The target was a DUF2188 domain-containing protein from Acetobacteraceae.

Target sequence: MIASRPVDIGGRFVGVAVSSHGGWRFKAVDPVVDDIDGARFDSPAEAARVARLVVQRAQDWVPAAQA

Starting antibody Fv, numbered sequentially along its heavy (H:) and light (L:) chains: VH: EVQLVESGGGLVQPGGSLRLSCAASGFTITYGDYNWVRQAPGKGLEWVGEIRTKRNSYTTHYAESVKGRFTISRDDSKNSLYLQMNSLKTEDTAVYYCARDTGYVIDNDGEVIPGVPWGQGTTVTVSS VL: DIVMTQTPLSLSVTPGQPASISCKSSQSLVDRFGFDWLNWVLQKPGQSPQRLIYEASKRLSGVPDRFSGSGSGTDFTLKISRVEAEDVGVYYCMQNLRGFTFGQGTKLEIK

Predicted complex (target, then binder):
Amino acid sequence: MIASRPVDIGGRFVGVAVSSHGGWRFKAVDPVVDDIDGARFDSPAEAARVARLVVQRAQDWVPAAQA
Amino acid sequence: EVQLVESGGGLVQPGGSLRLSCAASGFTITYGDYNWVRQAPGKGLEWVGEIRTKRNSYTTHYAESVKGRFTISRDDSKNSLYLQMNSLKTEDTAVYYCARDTGYVIDNDGEVIPGVPWGQGTTVTVSS
Amino acid sequence: DIVMTQTPLSLSVTPGQPASISCKSSQSLVDRFGFDWLNWVLQKPGQSPQRLIYEASKRLSGVPDRFSGSGSGTDFTLKISRVEAEDVGVYYCMQNLRGFTFGQGTKLEIK
Repeated sequence: MIASRPVDIGGRFVGVAVSSHGGWRFKAVDPVVDDIDGARFDSPAEAARVARLVVQRAQDWVPAAQA
Repeated sequence: EVQLVESGGGLVQPGGSLRLSCAASGFTITYGDYNWVRQAPGKGLEWVGEIRTKRNSYTTHYAESVKGRFTISRDDSKNSLYLQMNSLKTEDTAVYYCARDTGYVIDNDGEVIPGVPWGQGTTVTVSS
Repeated sequence: DIVMTQTPLSLSVTPGQPASISCKSSQSLVDRFGFDWLNWVLQKPGQSPQRLIYEASKRLSGVPDRFSGSGSGTDFTLKISRVEAEDVGVYYCMQNLRGFTFGQGTKLEIK
């Protein structure tokens, strides 16, 4: 059975985790996560966790948005 | 097998220069931020600086103790990082390590590896 | 700057007994998604540092399950349930939320 799970980060859809033999593959949709396109994960939750780290880092930790 | 290997250390006089290299194998450095860390004899670990990805414009940051004297660079096509050290001081004597920022890496087969081992380091001795 | 403070700075432990190391940060290490940017690093005598724990509690591959990390925010603990001779070395906590900052290190010895 092939399953797919959308991956959202902060309410933004960024890609899909697709089940495959031996785990899950990530398919990037938003360019922000292109760096992990095709990566294998043990679960969709792990794919989402790593995608979150990529999103945070790829946006650069810019100085605070002004209040 | 994933690994990072530092090289280029040696003995230099105060005021001298030296260039360190860090070569990665088993994965590409392209998507990761990298750090130089040093350890003076008998002392703890001290951060030297970082370099970020191409997506983040290769931005660098440095510890105050080395700012203006050290320059971090990377060549993603050669899968290597560099530390250019100028105006060396005796307090720069240490073993230098390169380290990936996060505890994960994606190897050449697309597998998520939850860590990259630190290399053996390369020794810099600054002495008159 | 984020300051990391470890206690104790030295431990002497009988083999088979537990060990516990505390790490406190001057600022919260929790990101907006609820994950802690706290790591534990071990340097065995004569060896390079090696990361044991990332995200406060996740063990890296090959790290025995007698090592466990816990805590969140500013207070973190590394526990070794039964210390073995191979566990000797210096343990550092390290934050990587904003650059790197290391604790002072905790030297673990067998008595």

All structures and binding effects described here were predicted by computation, and none was measured.

The first trial, H:G103P in CDR-H3, was favored by the calculation over the starting design. The glycine had made no lasting contact, whereas the proline rested against Leu53 in a helix of the target (whose residues carry no prefix here). Proline adds nonpolar surface and restricts the backbone, and either property may have helped. This variant became the reference, the best design so far and the basis for further mutations.

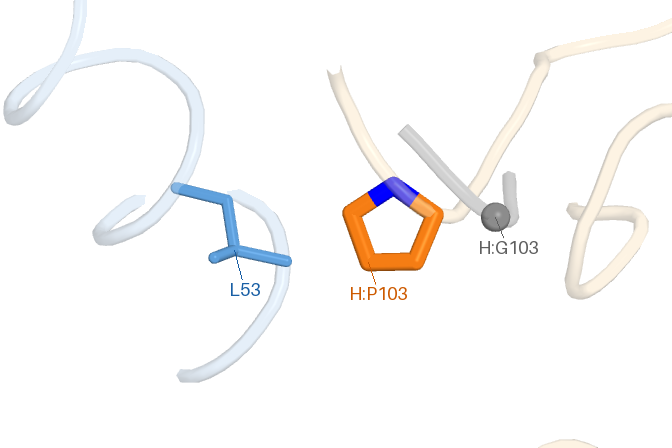
H:G103P beside target Leu53, with the old side chain in gray, the new one in orange and the target in blue. These views use one predicted model apiece and draw its polar contacts as dashes; a bond that most other predictions lack is treated as absent in the text.

In the second trial, H:D33R in CDR-H1 was strongly disfavored. The aspartate had only grazed target Arg57 in the reference, although the two had formed a salt bridge in the starting design. With arginine there, no reliable binding pose was predicted, plausibly because a long cation had been placed beside another.

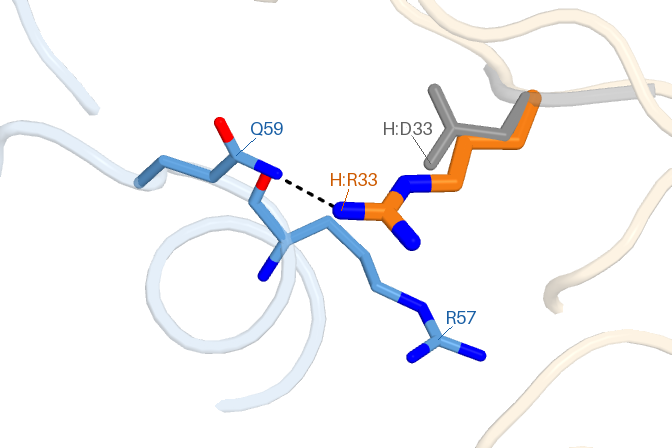
H:D33R with target Arg57 and Gln59.

The third trial combined H:Y31F, H:I106P and H:E111P, and the calculation disfavored it heavily. In the reference, H:Tyr31 had lain against Asp35, H:Ile106 had covered Ile36 and Ala39, and H:Glu111 had formed a salt bridge with Arg40. The variant could not be placed on the target with confidence. Two new prolines may have distorted CDR-H3, but this trial could not apportion the loss.

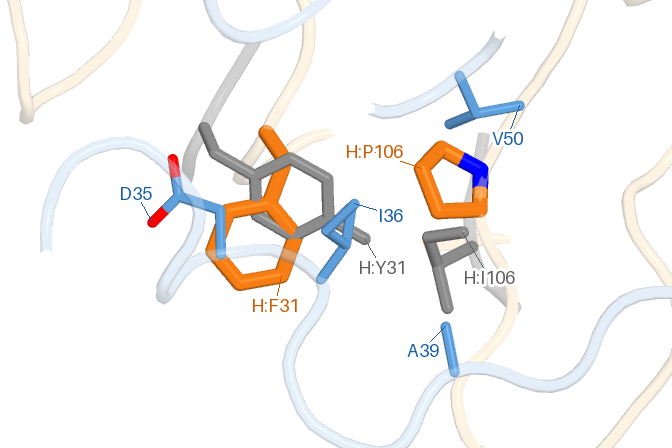
H:I106P and H:Y31F with target Asp35, Ile36, Ala39 and Val50.

H:R55L, the fourth trial, was also disfavored by a wide margin. This CDR-H2 arginine had leaned on Val32 in a target loop, and the leucine variant had no dependable pose. Leucine ordinarily suits a valine neighbor, so that contact alone did not explain the result. The reach or charge of arginine may have mattered near the acidic Asp60.

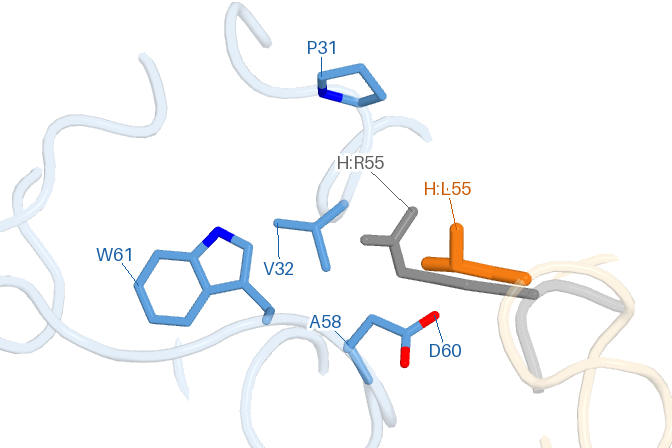
H:R55L among target Pro31, Val32, Ala58, Asp60 and Trp61.

The calculation favored the fifth trial, L:K58Y in CDR-L2. The lysine had held its positive charge close to target Arg52, while the tyrosine made no persistent contact in this model. Relief of repulsion was therefore the likeliest explanation. Elsewhere, L:Arg32 gained a hydrogen bond to the Gln56 backbone and contact with Pro63. The mutation joined H:G103P in the reference.

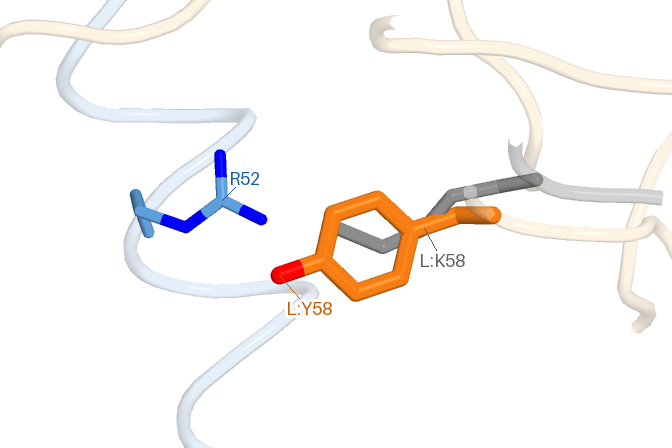
L:K58Y near target Arg52.

The sixth trial made H:E111P alone, which was strongly disfavored. The glutamate had both lain along Arg40 and paired with its charge, and without it no convincing complex emerged. Proline removed the charge and may also have bent the adjoining stretch of CDR-H3, whose backbone had been hydrogen-bonded to the same residue in a target strand.

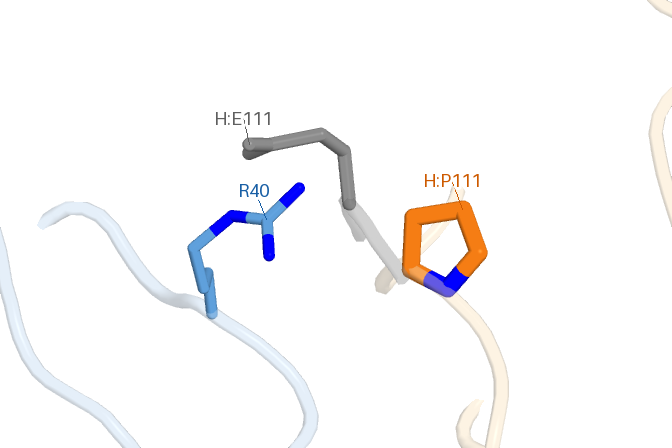
H:E111P, superimposed on the reference pose, with target Arg40.

L:F33Y in CDR-L1 was sharply disfavored in the seventh trial. The phenylalanine had nestled among Gly10, Val55, Gln56, Trp61 and Pro63. Tyrosine kept only Trp61 and Pro63, and the neighboring L:Arg32 lost its hydrogen bond to the Gln56 backbone. The site apparently had little room for an added hydroxyl, a group that is also costly to bury without a partner.

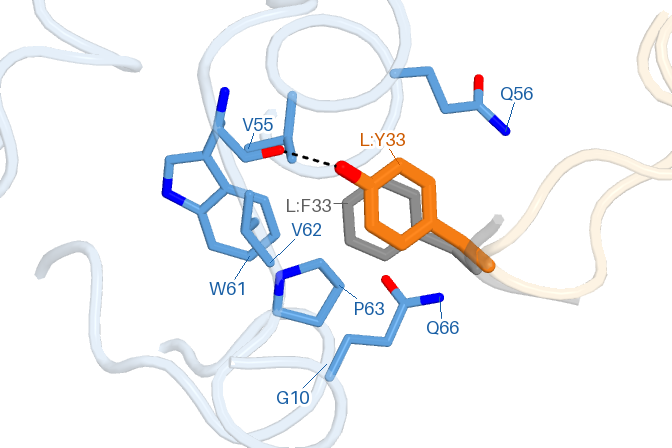
L:F33Y among target Gly10, Val55, Gln56, Trp61, Val62, Pro63 and Gln66.

The eighth trial brought together H:Y104V, L:R32F and L:F35E, a set that the calculation greatly disfavored. H:Tyr104 had covered Val50 and Leu53, and L:Phe35 had rested on Arg52. L:Arg32 had touched Pro63 and donated hydrogen bonds to the backbone of Val55, Gln56, Ala58 and Trp61. No trustworthy pose remained. Aromatic packing and hydrogen bond donors had been removed together, so their separate costs were unknown.

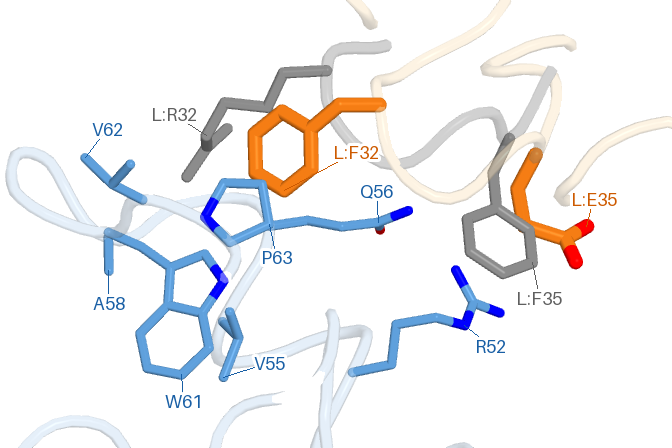
L:R32F and L:F35E with target Arg52, Val55, Gln56, Ala58, Trp61 and Pro63.

On its own, L:R32S was strongly disfavored in the ninth trial. Serine kept none of the arginine's hold on the backbone where the target helix ended. H:Asp101 and L:Asn96 gained contacts with Arg57, but H:Arg55 left Val32 and Ala58, and H:Asn56 lost its bond to the Arg57 backbone. The exposed carbonyls at the end of a helix suit a long, positively charged donor, and serine was probably too short to substitute.

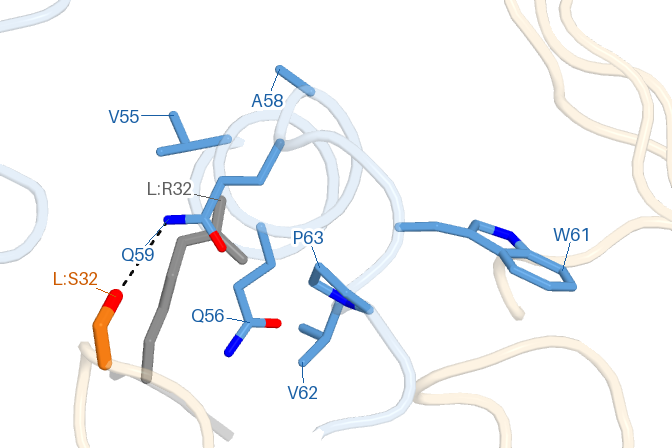
L:R32S with target Val55, Gln56, Ala58, Gln59, Trp61 and Pro63.

The tenth trial, comprising H:N56S, H:Y104I and L:R32W, was heavily disfavored as well. H:Asn56 had been hydrogen-bonded to the backbone of Arg57 and Gln59, H:Tyr104 had lain over Val50 and Leu53, and L:Arg32 had capped the helix. The calculation found no credible arrangement for the variant. Tryptophan offers bulk without arginine's array of donors, though the other two mutations may have contributed just as much.

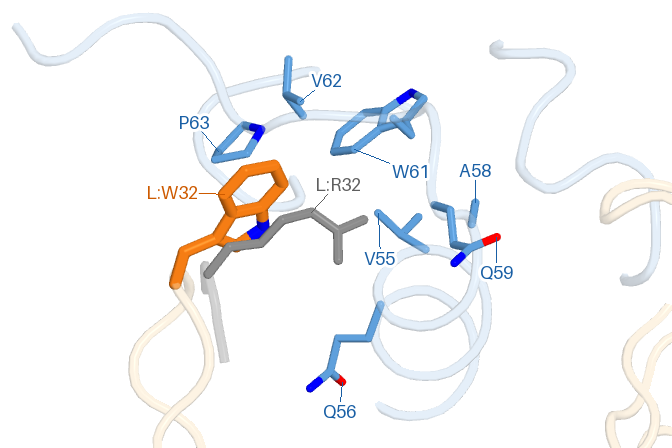
L:R32W, superimposed on the reference pose, with target Val55, Gln56, Ala58, Gln59, Trp61 and Pro63.

In the eleventh trial, H:Y31F, H:E111P and L:F35Y were together disfavored by a large margin. Both aromatic replacements kept their partners, Asp35 and Arg52 respectively, but the proline lost the salt bridge and scarcely reached Arg40. Gains elsewhere, including a salt bridge from L:Asp31 to Arg52, came with heavy-chain losses at Arg57, Ala58 and Gln59. H:E111P was the chief suspect, having been so costly alone.

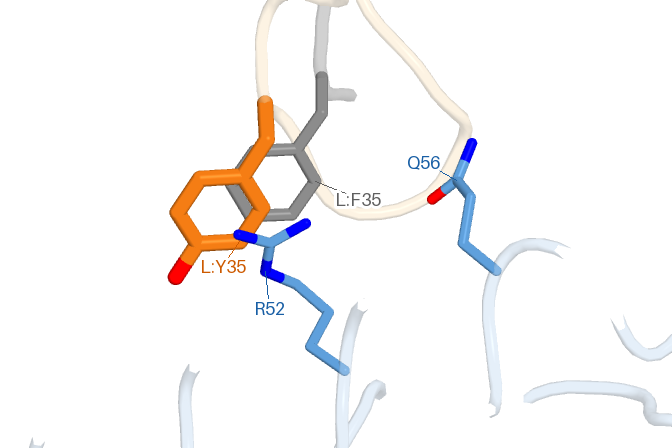
L:F35Y with target Arg52 and Gln56.

The twelfth trial introduced H:T102E, H:I106K and L:F35Y, and was favored by the calculation. H:Glu102 lay against Arg57, as the threonine had. H:Lys106 preserved the isoleucine's packing on Ile36 and Ala39 and added hydrogen bonds to the backbone of Asp35 and Asp37, as befits a hydrocarbon stem with a charged tip beside an acidic loop. L:Tyr35 likewise stayed on Arg52 and added a hydrogen bond to it.

Nearby heavy-chain residues gained contacts with Asp34, Val50 and Val54, while CDR-L1 gave up some packing at Gly10 and Pro63. Adding polar bonds while retaining the old packing at the mutated sites was a plausible source of the gain, but no mutation was tested separately. All three entered the reference.

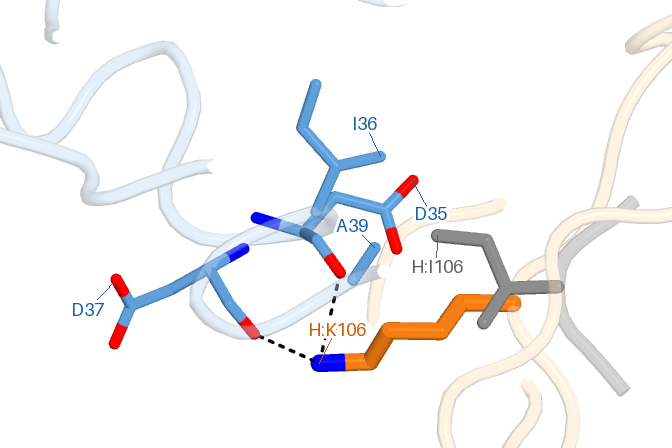
H:I106K with target Asp35, Ile36, Asp37 and Ala39.

The calculation was indifferent to L:Y58Q in the thirteenth trial. In the current reference, L:Tyr58 rested on Arg49 and was hydrogen-bonded to it, whereas glutamine made no stable contact. The tyrosine's interactions thus seemed dispensable, supporting the idea that the earlier gain at this position had come from removing lysine.

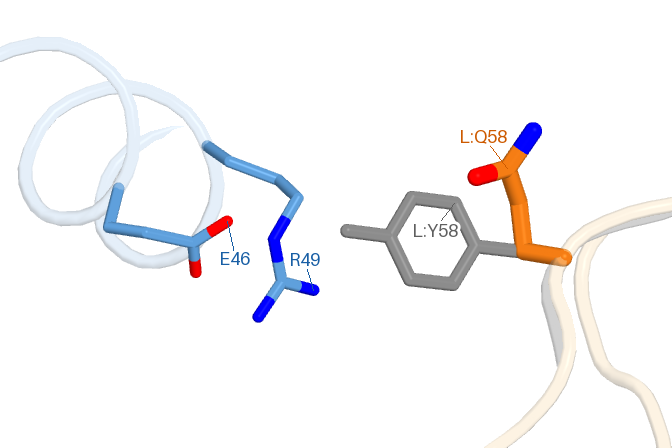
L:Y58Q with target Glu46 and Arg49.

The fourteenth trial, L:N96F in CDR-L3, was disfavored. The asparagine had just brushed Arg57, and phenylalanine found no consistent partner. H:Asp33 gained a salt bridge to Arg57, but the like charge of H:Arg52 also came close to that residue, and L:Tyr35 lost its hydrogen bond to target Arg52. The penalty may therefore have been indirect, arising from rearrangement around the larger side chain.

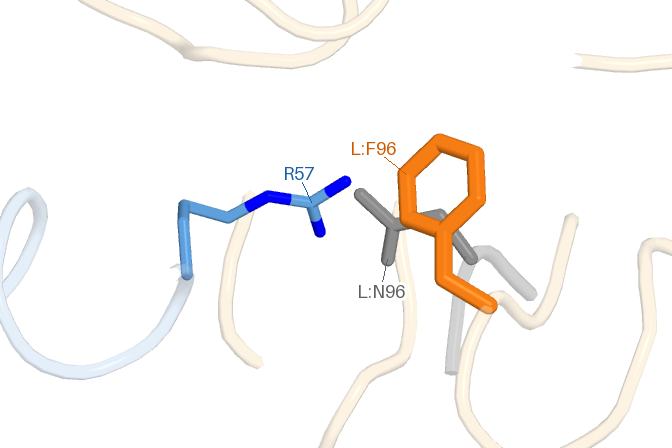
L:N96F near target Arg57.

H:Y31F, L:R32S and L:W37K made up the fifteenth trial, which the calculation disfavored. H:Phe31 retained contact with Asp34 and Asp35, but L:Ser32 lost the backbone bonds to Gln56, Ala58 and Trp61. Where L:Trp37 had lain against Gln56 and Arg57, lysine set a positive charge beside Arg57. Despite a new salt bridge from H:Asp33 to Arg57, the light chain also shed hydrogen bonds to Arg49 and Arg52. Both light-chain mutations were plausible causes, although their effects were not separated.

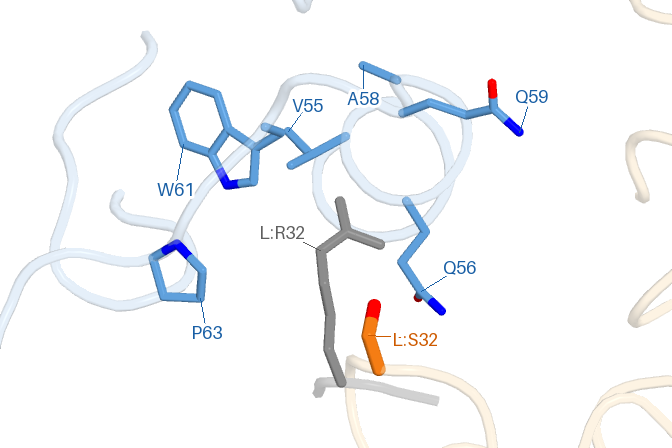
L:R32S with target Val55, Gln56, Ala58, Gln59, Trp61 and Pro63.

In the sixteenth trial, H:Y104F was neither favored nor disfavored. Phenylalanine lost the tyrosine's hydrogen bond to Asp35 but still covered Val50, Leu53 and Val54. The ring on this nonpolar face of the helix appeared to matter more than the hydroxyl. The reference kept tyrosine.

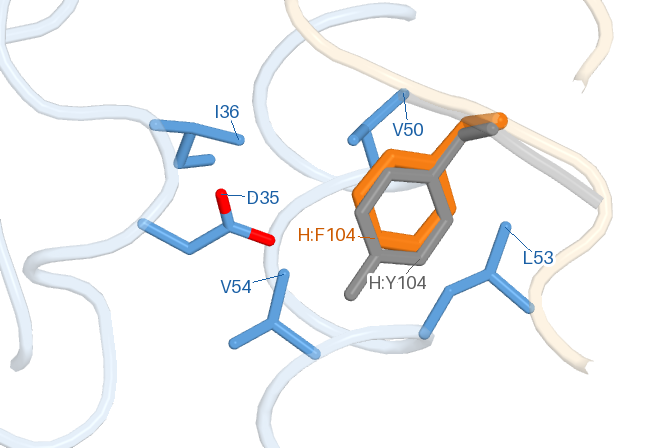
H:Y104F with target Asp35, Ile36, Val50, Leu53 and Val54.

H:E111D, the seventeenth trial, came out about level with the reference and was not carried forward. Aspartate maintained the salt bridge to Arg40 despite its shorter side chain. Set against the proline variants, this suggested that the position needed an acid, an ordinary backbone or both, with some latitude in length.

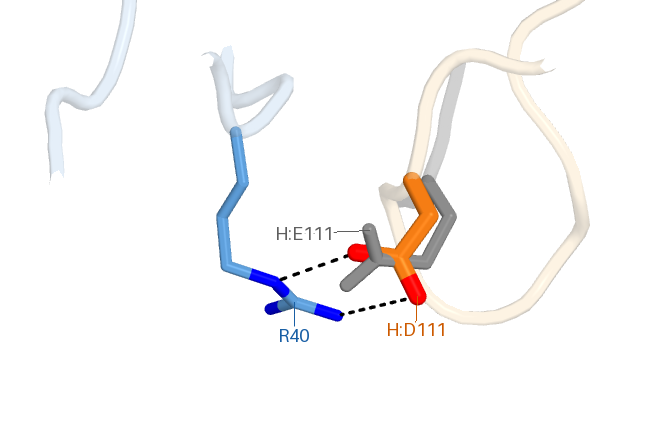
H:E111D with target Arg40.

The eighteenth trial, L:Y58E, made no appreciable difference, and the reference stood. Glutamate gave up the tyrosine's contacts with Arg49 and formed no lasting salt bridge in their place. Tyrosine, glutamine and glutamate thus fared similarly, and an opposite charge near the target's arginines brought no evident benefit.

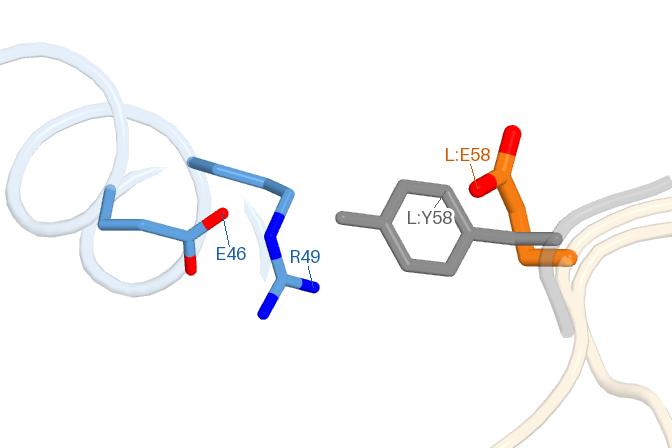
L:Y58E with target Glu46 and Arg49.

The best design overall was that of the twelfth trial, carrying H:T102E, H:G103P, H:I106K, L:F35Y and L:K58Y. The calculation strongly favored it over the start and predicted its interface with confidence.

Final sequence: VH: EVQLVESGGGLVQPGGSLRLSCAASGFTITYGDYNWVRQAPGKGLEWVGEIRTKRNSYTTHYAESVKGRFTISRDDSKNSLYLQMNSLKTEDTAVYYCARDEPYVKDNDGEVIPGVPWGQGTTVTVSS VL: DIVMTQTPLSLSVTPGQPASISCKSSQSLVDRFGYDWLNWVLQKPGQSPQRLIYEASYRLSGVPDRFSGSGSGTDFTLKISRVEAEDVGVYYCMQNLRGFTFGQGTKLEIK

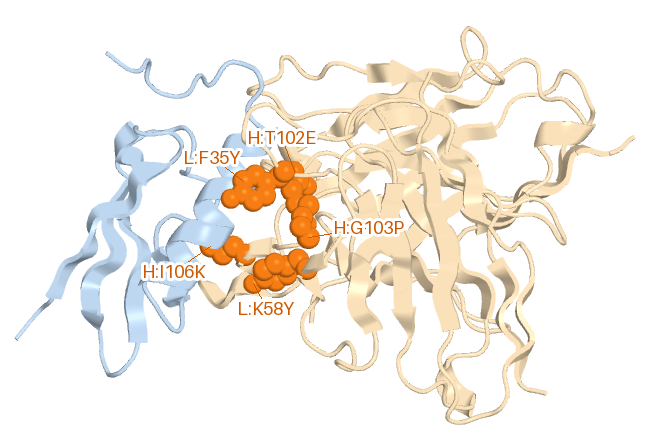
The whole final complex, with the target in pale blue, the binder in pale orange and the side chains that differ from the start as orange spheres.

Taken together, the predictions favored a binder that covered the nonpolar face of the target helix and matched the polar groups around it. In CDR-H3, this meant proline at H:103 against Leu53, an aromatic ring at H:104 over Val50, Leu53 and Val54, and either acid at H:111 opposite Arg40. Near the end of the helix, the preferred residues were L:Arg32 for the exposed backbone, L:Phe33 for the niche by Trp61 and Pro63, and H:Arg55, which paired with Asp60 in the final model. H:Asn56, H:Asp101 and L:Trp37 surrounded Arg57. H:Lys106 and L:Tyr35, each combining packing with hydrogen bonding, were favored as a group with H:Glu102, while L:58 accepted aromatic, neutral polar or acidic side chains.

The predictions argued against new positive charge beside Arg57, lysine at L:58 near target Arg52, proline at H:111, a hydroxyl on the ring at L:33 and a bulky ring at L:96. They also favored keeping the long arginines at L:32 and H:55 over the shorter, uncharged replacements tried.